Substitutions in a minibinder against the sulfurtransferase SufU

The surface that this binder covered on SufU, a bacterial zinc-dependent sulfurtransferase, took in the target's N-terminal stretch, parts of its helices and strands, and nearby cysteine-bearing loops. It presented a tyrosine and a pair of leucines among several arginines. The 63-residue minibinder met it with an N-terminal loop and its first two helices.

Target sequence: MSADIYHRRILEEARTATGAGRLDAPDVVVEQDNPLCGDRIRLELALADGRVRELAQTTRGCLLARAAASLLARAAPGRPLSELAELQGRIAAWLAGEGPMPRDVPDLDIFEPARAVKSRHECVLLPFAAVREAARRAGGAGERR

Starting binder: PGRSFGEDFREMERLARNGEFEEAEAVAEVILEFMVRDGYPPAEIERQRAAVEEYRRRRRAAR

This is the structural model for those sequences.
């Protein structure tokens, strides 16, 4: 089967660009980049009781990274930041064929074709790596090592 | 700072070389939208606009 990673649902999610912009008063701001594909994301979170109240994202990079950022932004509000921080590892395992697809991220299946293209996995993972880093900073481990 | 769309341009062009003009057009249109939103130089925007139009024309001719 041709691995059409740029199918309609991916393009539509990228275009939707959920959360695109900035927050007025973010509690956490992270920037994450992927040197392999040159993608970069700025993620801003407003938190309430350890849960994401609002998420903004500014993604510069490939359409896969933009789609993943939009999907994260749709999924995050109301959820514990600590749970969102685990998504990077769970999604990475799924992409690599080493674990099940996480069912707590709606529409994650749009990345099914990208699983066959290992060089693109980091594009999909970039927003989730950013939210993991945000959780590290918010959880009192605010200094990077 | 890594160039936006580098991989997307390569895929767009690969689709076109393979005759997959509907798919190439769709990718090209989304790139164009982001170029406009991100304030790319007008010359780059116009080149991308021409690519969209070319893929659309090729798609219609292939049917």
């Amino acid at each position: 089967m041709s691995a059409d990673i740029y199918h309609r649902r991916i393009l539509e999610e990228a275009r939707t660009a959920t959360g695109a912009g900035r927050l007025d008063a973010p509690d956490v701001v992270v920037e994450q980049d992927n040197p392999l594909c040159g993608d970069r994301i700025r993620l801003e979170l407003a938190l309430a009781d350890g849960r994401v109240r609002e998420l903004a994202q500014t993604t510069r990079g490939c359409l896969l990274a933009r789609a993943a950022a939009s999907l994260l932004a749709r999924a995050a509000p109301g959820r514990p930041l600590s749970e969102l921080a685990e998504l990077q590892g769970r999604i990475a395992a799924w992409l690599a064929g080493e674990g099940p697809m996480p069912r707590d991220v709606p529409d994650l299946d749009i990345f099914e074709p990208a699983r066959a293209v290992k060089s693109r996995h980091e594009c999909v993972l970039l927003p989730f790596a950013a939210v993991r880093e945000a959780a590290r900073r918010a959880g009192g481990a605010g200094e990077r090592r | 700072p890594g160039r936006s769309f580098g991989e997307d341009f390569r895929e767009m062009e690969r689709l076109a070389r393979n005759g997959e003009f509907e798919e190439a057009e769709a990718v090209a249109e989304v790139i164009l939208e982001f170029m406009v939103r991100d304030g790319y130089p007008p010359a780059e925007i116009e080149r991308q606009r021409a690519a969209v139009e070319e893929y659309r024309r090729r798609r219609r001719a292939a049917r």

All structures here were computed, as was every verdict on whether binding rose, fell or held steady, and nothing was measured. Substitutions always refer to the binder. Each mutant was built on and compared with the reference, meaning the best design up to that point.

The first mutant was E22D/F34Y, both in helix 2. E22 only grazed the target's R8, while F34 rested against its A14, L63 and R66. Predicted binding was reduced. No reliable complex was obtained, leaving no new contacts to inspect. A hydroxyl may have been awkward in the partly nonpolar site around F34, although the shorter acid at 22 could also have contributed.

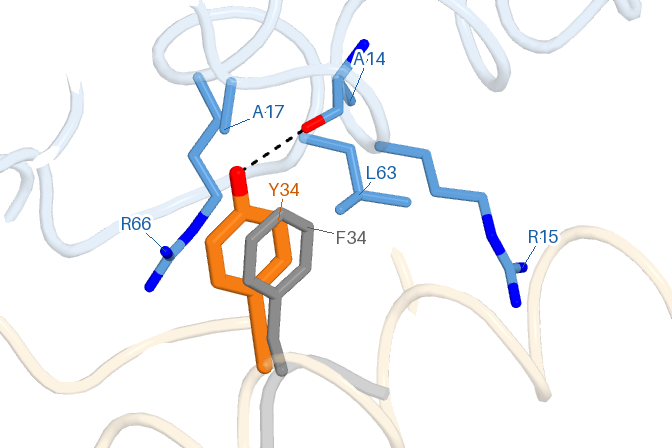
F34Y near the target's A14, L63 and R66, with the old side chain gray, the new one orange and target residues blue. Here and below, any dashes link polar atoms that lie close in one sampled model; the description keeps to bonds found in a majority of the models.

D8N/R37V altered both helices. D8, in helix 1, hydrogen bonded to the target's Y6 and the backbone of L63, and lay against Y6, C62 and L63. R37 brushed the target's R15 and A17. The mutant came out far behind in the prediction and could not be placed with confidence. Asparagine removes the charge and turns one acceptor into a donor, which may have upset the D8 network, though valine is also a poor helix former.

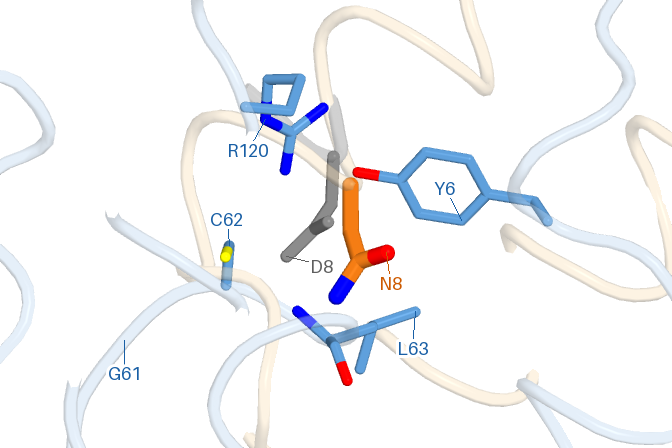
D8N, laid onto the reference pose, among the target's Y6, C62, L63 and R120.

D8Q/E23Q replaced the same hydrogen-bonding aspartate, along with a helix 2 glutamate that had no lasting target contact. The calculation disfavored it. Q8 kept the packing and the bond to the target's Y6 but lost the bond to the L63 backbone, while Q23 reached the backbone of Y6. The short, charged aspartate probably fitted this site better than an amide.

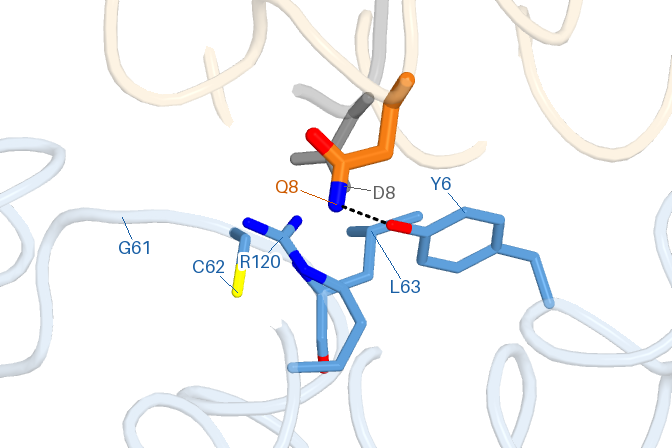
D8Q beside the target's Y6, C62 and L63.

P1Y/E22W put aromatics at two peripheral positions, where P1 had skimmed the target's G38 and E22 its R8. This was computed to be unfavorable. Neither ring found a steady partner. Elsewhere, the binder's S4 gained a backbone hydrogen bond with the target's C62, and its E33 stopped packing against the target's R15. The rings apparently added bulk without burying anything useful.

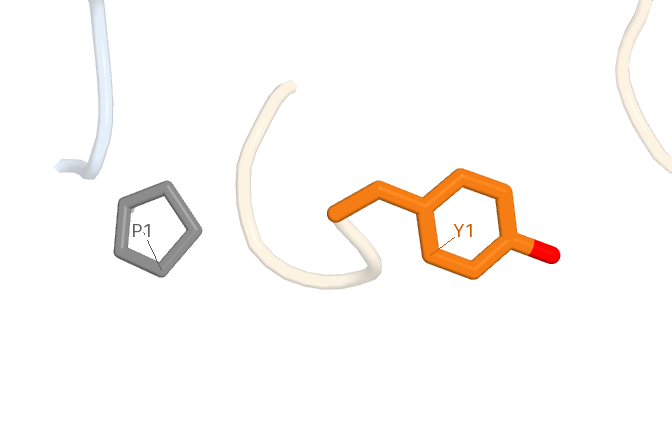
P1Y, with the old binder laid onto the new pose and no target residue close enough to draw.

S4I/G6R changed the N-terminal loop and the start of helix 1. S4 hydrogen bonded to the backbone of the target's G61, and G6 had no consistent contact. The pair came out ahead in the prediction and became the reference. I4 lay against G61 and the new arginine lightly touched the target's L36, although the binder's F5 and E33 lost their packing with the target's R66 and R15, respectively. Nonpolar cover over G61 may have outweighed an exposed hydrogen bond, or replacing glycine may have steadied the helix.

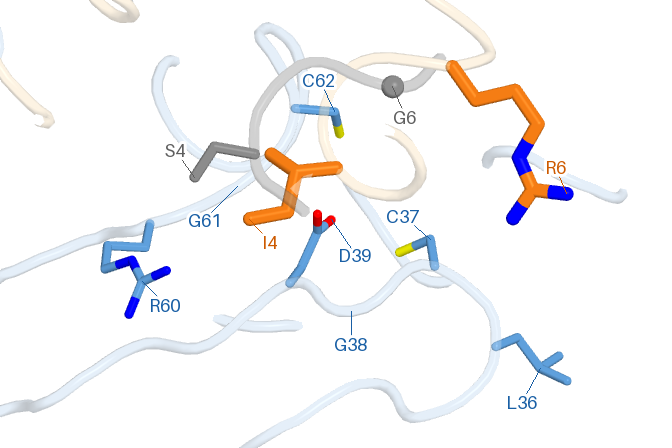
S4I and G6R near the target's L36, R60 and G61.

E11P was tried alone. E11, in helix 1, leaned on the target's Y6 and sat close to the like charge of D4. Predicted binding was sharply reduced, and no trustworthy pose emerged. Proline lacks the backbone NH that a helix needs, so it likely distorted the segment carrying the binder's D8.

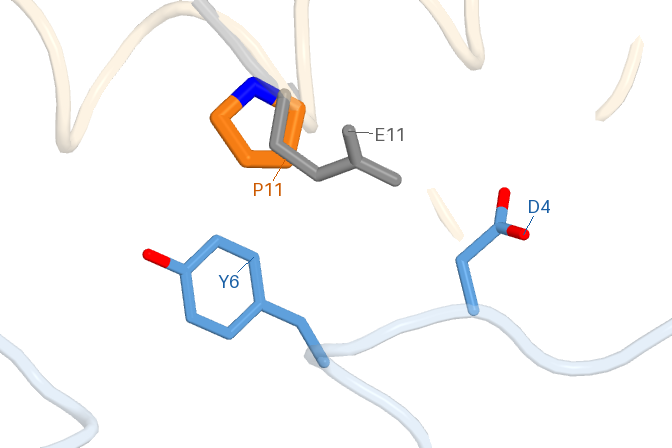
E11P, laid onto the reference pose, by the target's D4 and Y6.

F5Y/E23Y introduced two tyrosines. The loop residue F5 was by then only loosely touching the target's G61, L63 and R66, and E23 had no regular partner. The mutant came out behind in the prediction. Y5 hydrogen bonded to the target's R66 and Y23 packed against its D4, so the visible contacts did not explain the loss.

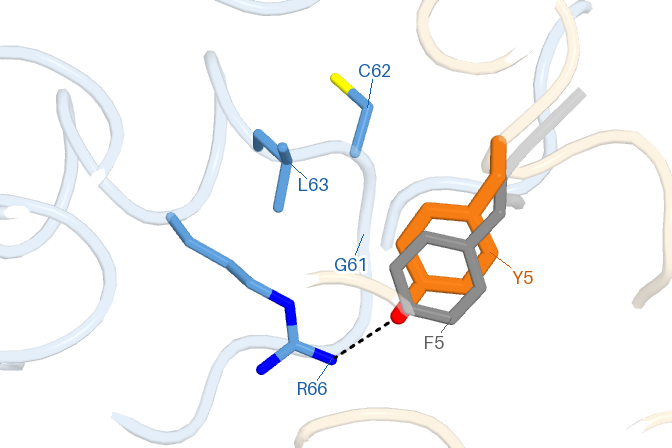
F5Y near the target's G61, L63 and R66.

R14K/L15R changed neighbors in helix 1, both in marginal contact with the target's D4. It was disfavored by the calculation. K14 just reached the target's M1, and the new arginine packed against D4 and formed a salt bridge with it. An exposed ion pair often gains little over hydration, which may be why this one brought no net benefit.

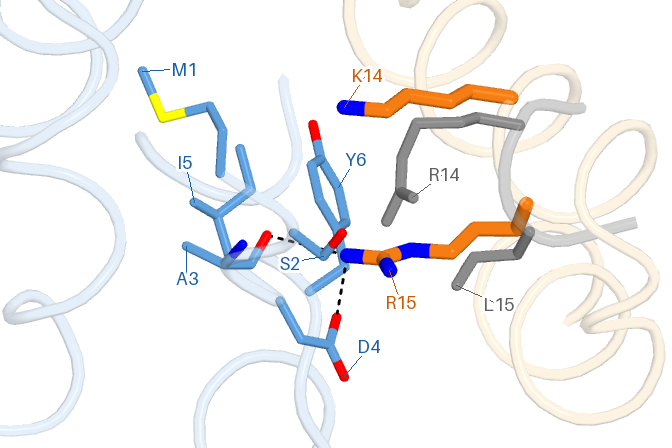
R14K and L15R along the target's N-terminal residues M1 to Y6.

F34Y/D38Y replaced the phenylalanine lying on the target's A14, L63 and R66, and the helix 2 aspartate that formed a salt bridge with R66. The combination was computed to be strongly unfavorable, with no dependable binding mode. Both mutants containing Y34 had now lacked one, which cast suspicion on that tyrosine. Removing the charge partner of R66 plausibly added to the damage.

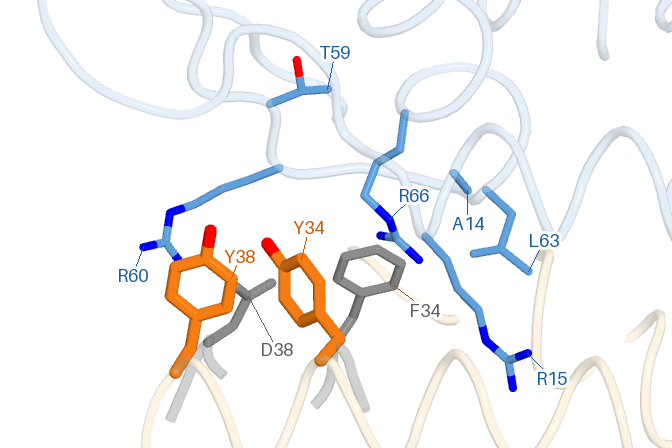
F34Y and D38Y near the target's R60, L63 and R66.

E11T returned to the glutamate beside the target's Y6 and D4. Predicted binding was essentially unchanged, and the reference stayed. T11 made no persistent target contact. Either the glutamate contributed little, or its lost packing was balanced by relief of the repulsion with D4. This suggested that the trouble with proline had been its backbone.

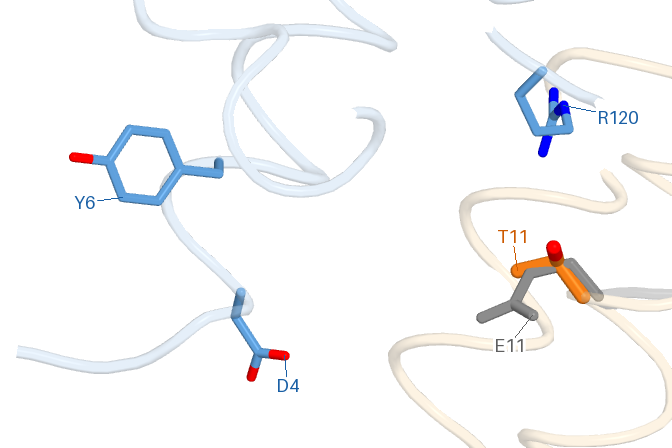
E11T near the target's D4 and Y6.

F5Y/R14S changed two light contacts, F5 with the target's G61, L63 and R66, and R14 with its D4. The calculation put it about level with the reference, which was kept. Y5 again bonded to R66 and also lay against the target's C62, S14 had no stable partner, and the binder's I31 settled against L63. Tyrosine at 5 thus seemed tolerable, hinting that E23Y had been the liability in the earlier pairing.

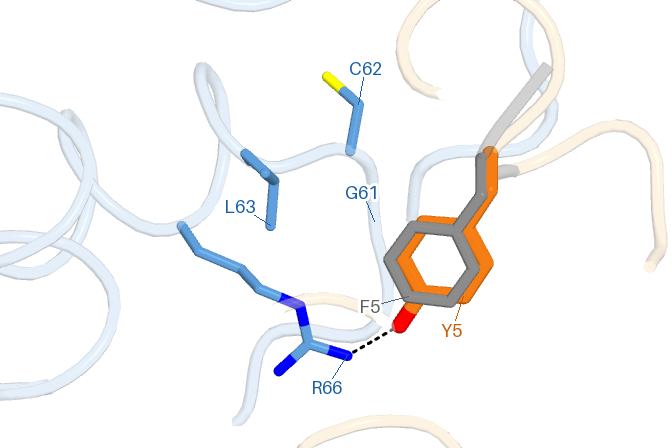
F5Y beside the target's C62 and R66.

D8S/I31W shrank one side chain and enlarged another. In the reference, D8 had a salt bridge with the target's R120 on top of its contacts with Y6, C62 and L63, while I31 in helix 2 just met L63. The mutant fell far behind in the prediction and gave no credible pose. Serine could hardly have reproduced the aspartate's network, and tryptophan may have crowded the same area.

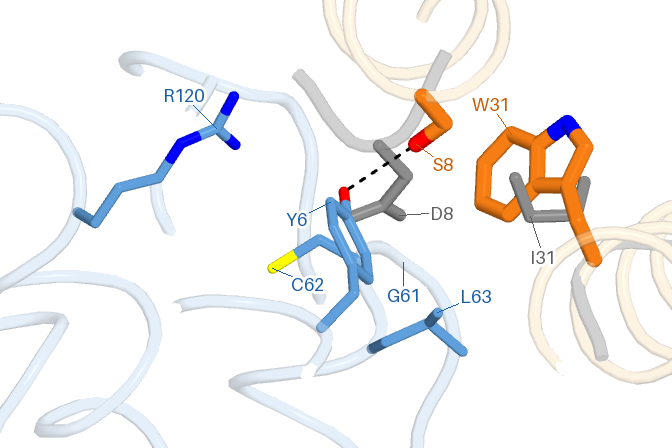
D8S and I31W around the target's Y6, L63 and R120.

L15Y/F34L touched both helices. L15 had only slight contact with the target's D4, and F34 still covered its A14, L63 and R66. Predicted binding was improved, and this became the reference. Y15 hydrogen bonded to D4, L34 packed against R66 alone, and the binder's E33 regained its packing with the target's R15. A smaller nonpolar residue at 34 may have let helix 2 seat better, but the gain could have come from either substitution.

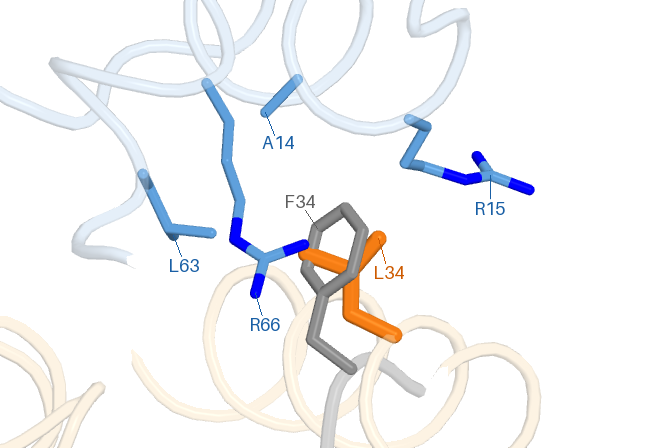
F34L near the target's A14, L63 and R66.

Y15F/I31M removed the hydroxyl bonded to the target's D4 and swapped the isoleucine at the edge of its L63. The calculation showed no real difference, so neither was kept. F15 rested on the target's S2 and A3, and M31 touched L63 as lightly as before. The hydrogen bond therefore looked dispensable, perhaps because ring packing could stand in for it.

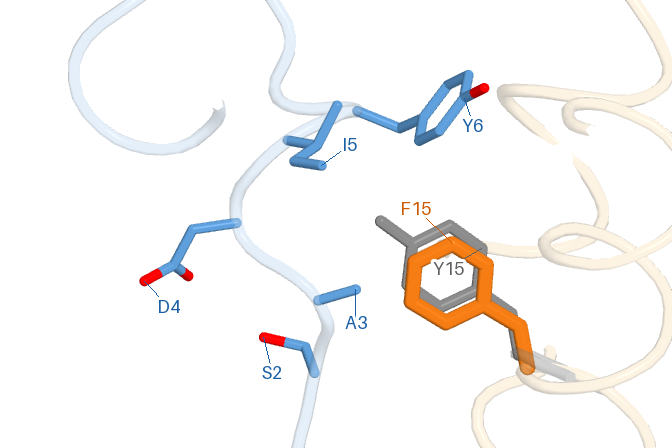
Y15F beside the target's S2, A3 and D4.

E11P was then tried on the updated reference, where E11 still lay against the target's Y6. It was computed to be unfavorable. This time a pose was obtained, with P11 keeping the Y6 contact. A loss despite preserved packing again pointed to strain in the helix.

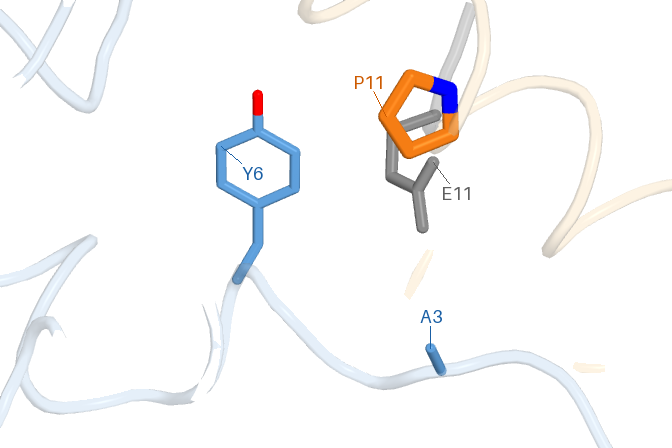
E11P near the target's A3 and Y6.

F9L changed a helix 1 residue with no sustained target contact. The calculation favored it, and it was carried forward as the reference. L9 made no steady contact either, so the interface offered no explanation. Leucine is a good helix former and may have improved the binder's own packing next to D8.

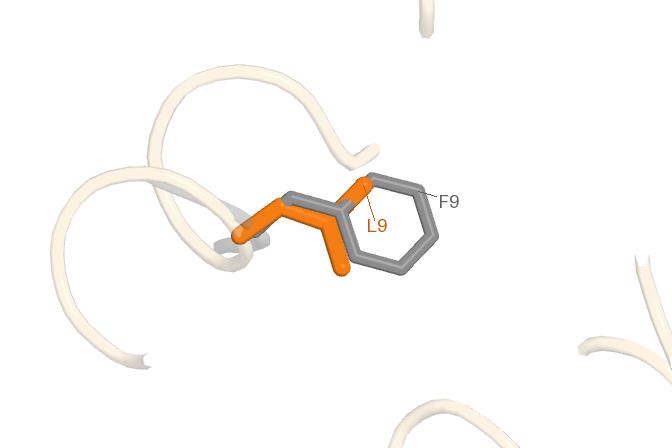
F9L, with no target residue near enough to be shown.

I4M/F5H altered the N-terminal loop, where I4 packed against the target's R60 and G61, and F5 skirted its G61, L63 and R66. Predicted binding was reduced. M4 kept only a faint contact with G61, H5 lay against the target's C37 and C62, and the binder's D38 lost its packing with R60. The branched isoleucine may have organized this corner better than flexible methionine, though histidine could share the blame.

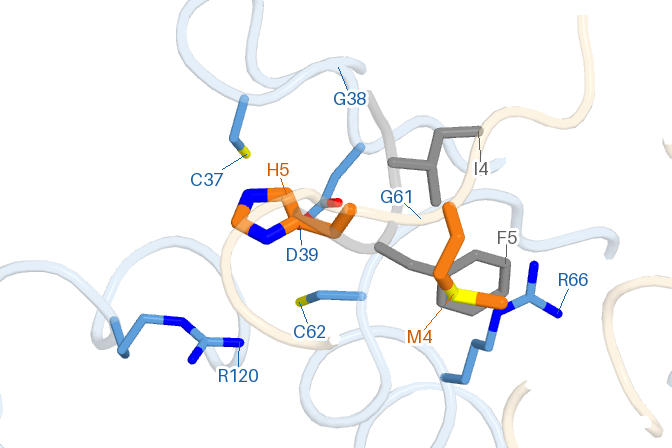
I4M and F5H near the target's C37, G61 and C62.

E7A/V30F changed E7 in helix 1, which lay along the target's R120, and V30 in helix 2, which nestled against its L11 and R15. The calculation strongly disfavored the pair. A7 still touched R120 and F30 added a contact with the target's L63, but the binder's E33 lost its packing with the target's R15, and R37 lost a hydrogen bond to that residue's backbone. The ring probably propped helix 2 away, and removing an acid near R120 may have cost something too.

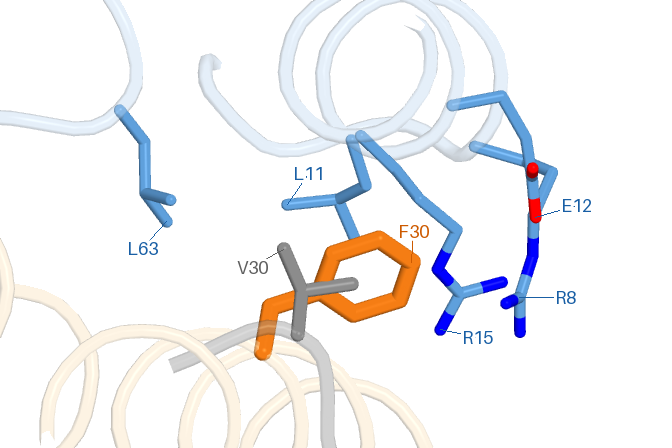
V30F among the target's L11, R15 and L63.

F5L/A26Y replaced the loop phenylalanine and a helix 2 alanine that just reached the target's L11. It came out far behind in the prediction. The binder adopted a different pose, with L5 lacking a steady contact and Y26 against the target's H7, I10, L64, A114 and R120, hydrogen bonded to the A114 backbone. Most likely the tyrosine did not fit the original arrangement, and its many new contacts came with a poorer one.

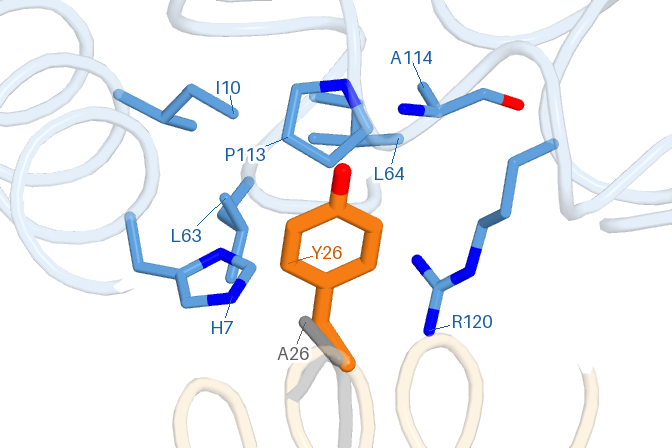
A26Y near the target's H7, I10, L64, A114 and R120, with the old binder laid onto the new pose.

The best design overall was S4I/G6R/F9L/L15Y/F34L, which came out far ahead of the start in the prediction and had a confidently modelled interface.

Final binder: PGRIFREDLREMERYARNGEFEEAEAVAEVILELMVRDGYPPAEIERQRAAVEEYRRRRRAAR

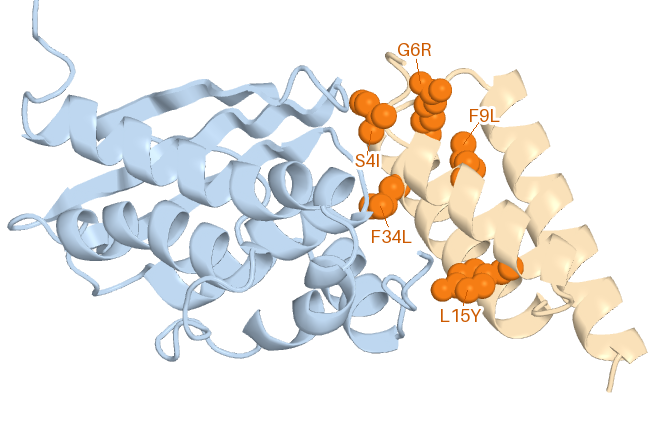
The final complex, with the target pale blue, the binder pale orange and the changed side chains as orange spheres.

At the center of this site, the predictions favored an aspartate at binder position 8, hydrogen bonded to the target's Y6 and L63 backbone and paired with R120, with E7 alongside. Every mutant replacing D8 lost ground, though each carried a second substitution. On helix 2 they favored modest nonpolar side chains, with V27 and V30 over the target's Y6, L11 and R15, and L34 against its R66. Around these, the binder's E33 formed a salt bridge with the target's R15, R37 bonded to that arginine's backbone, and D38 paired with the target's R60 and R66.

At the edges, the favored design had isoleucine at 4 over the target's R60 and G61, arginine at 6, and an aromatic at 15 by the target's N-terminus, where R14 also bonded to S2. Leucine at 9, away from the interface, was the only gain traced to a single substitution. The calculations argued against proline at 11 and, less directly because they came in pairs, against larger aromatics at 26, 30, 31 and 34 or loss of the acid at 38. An added hydrogen bond or salt bridge at the rim was no guarantee of better predicted binding.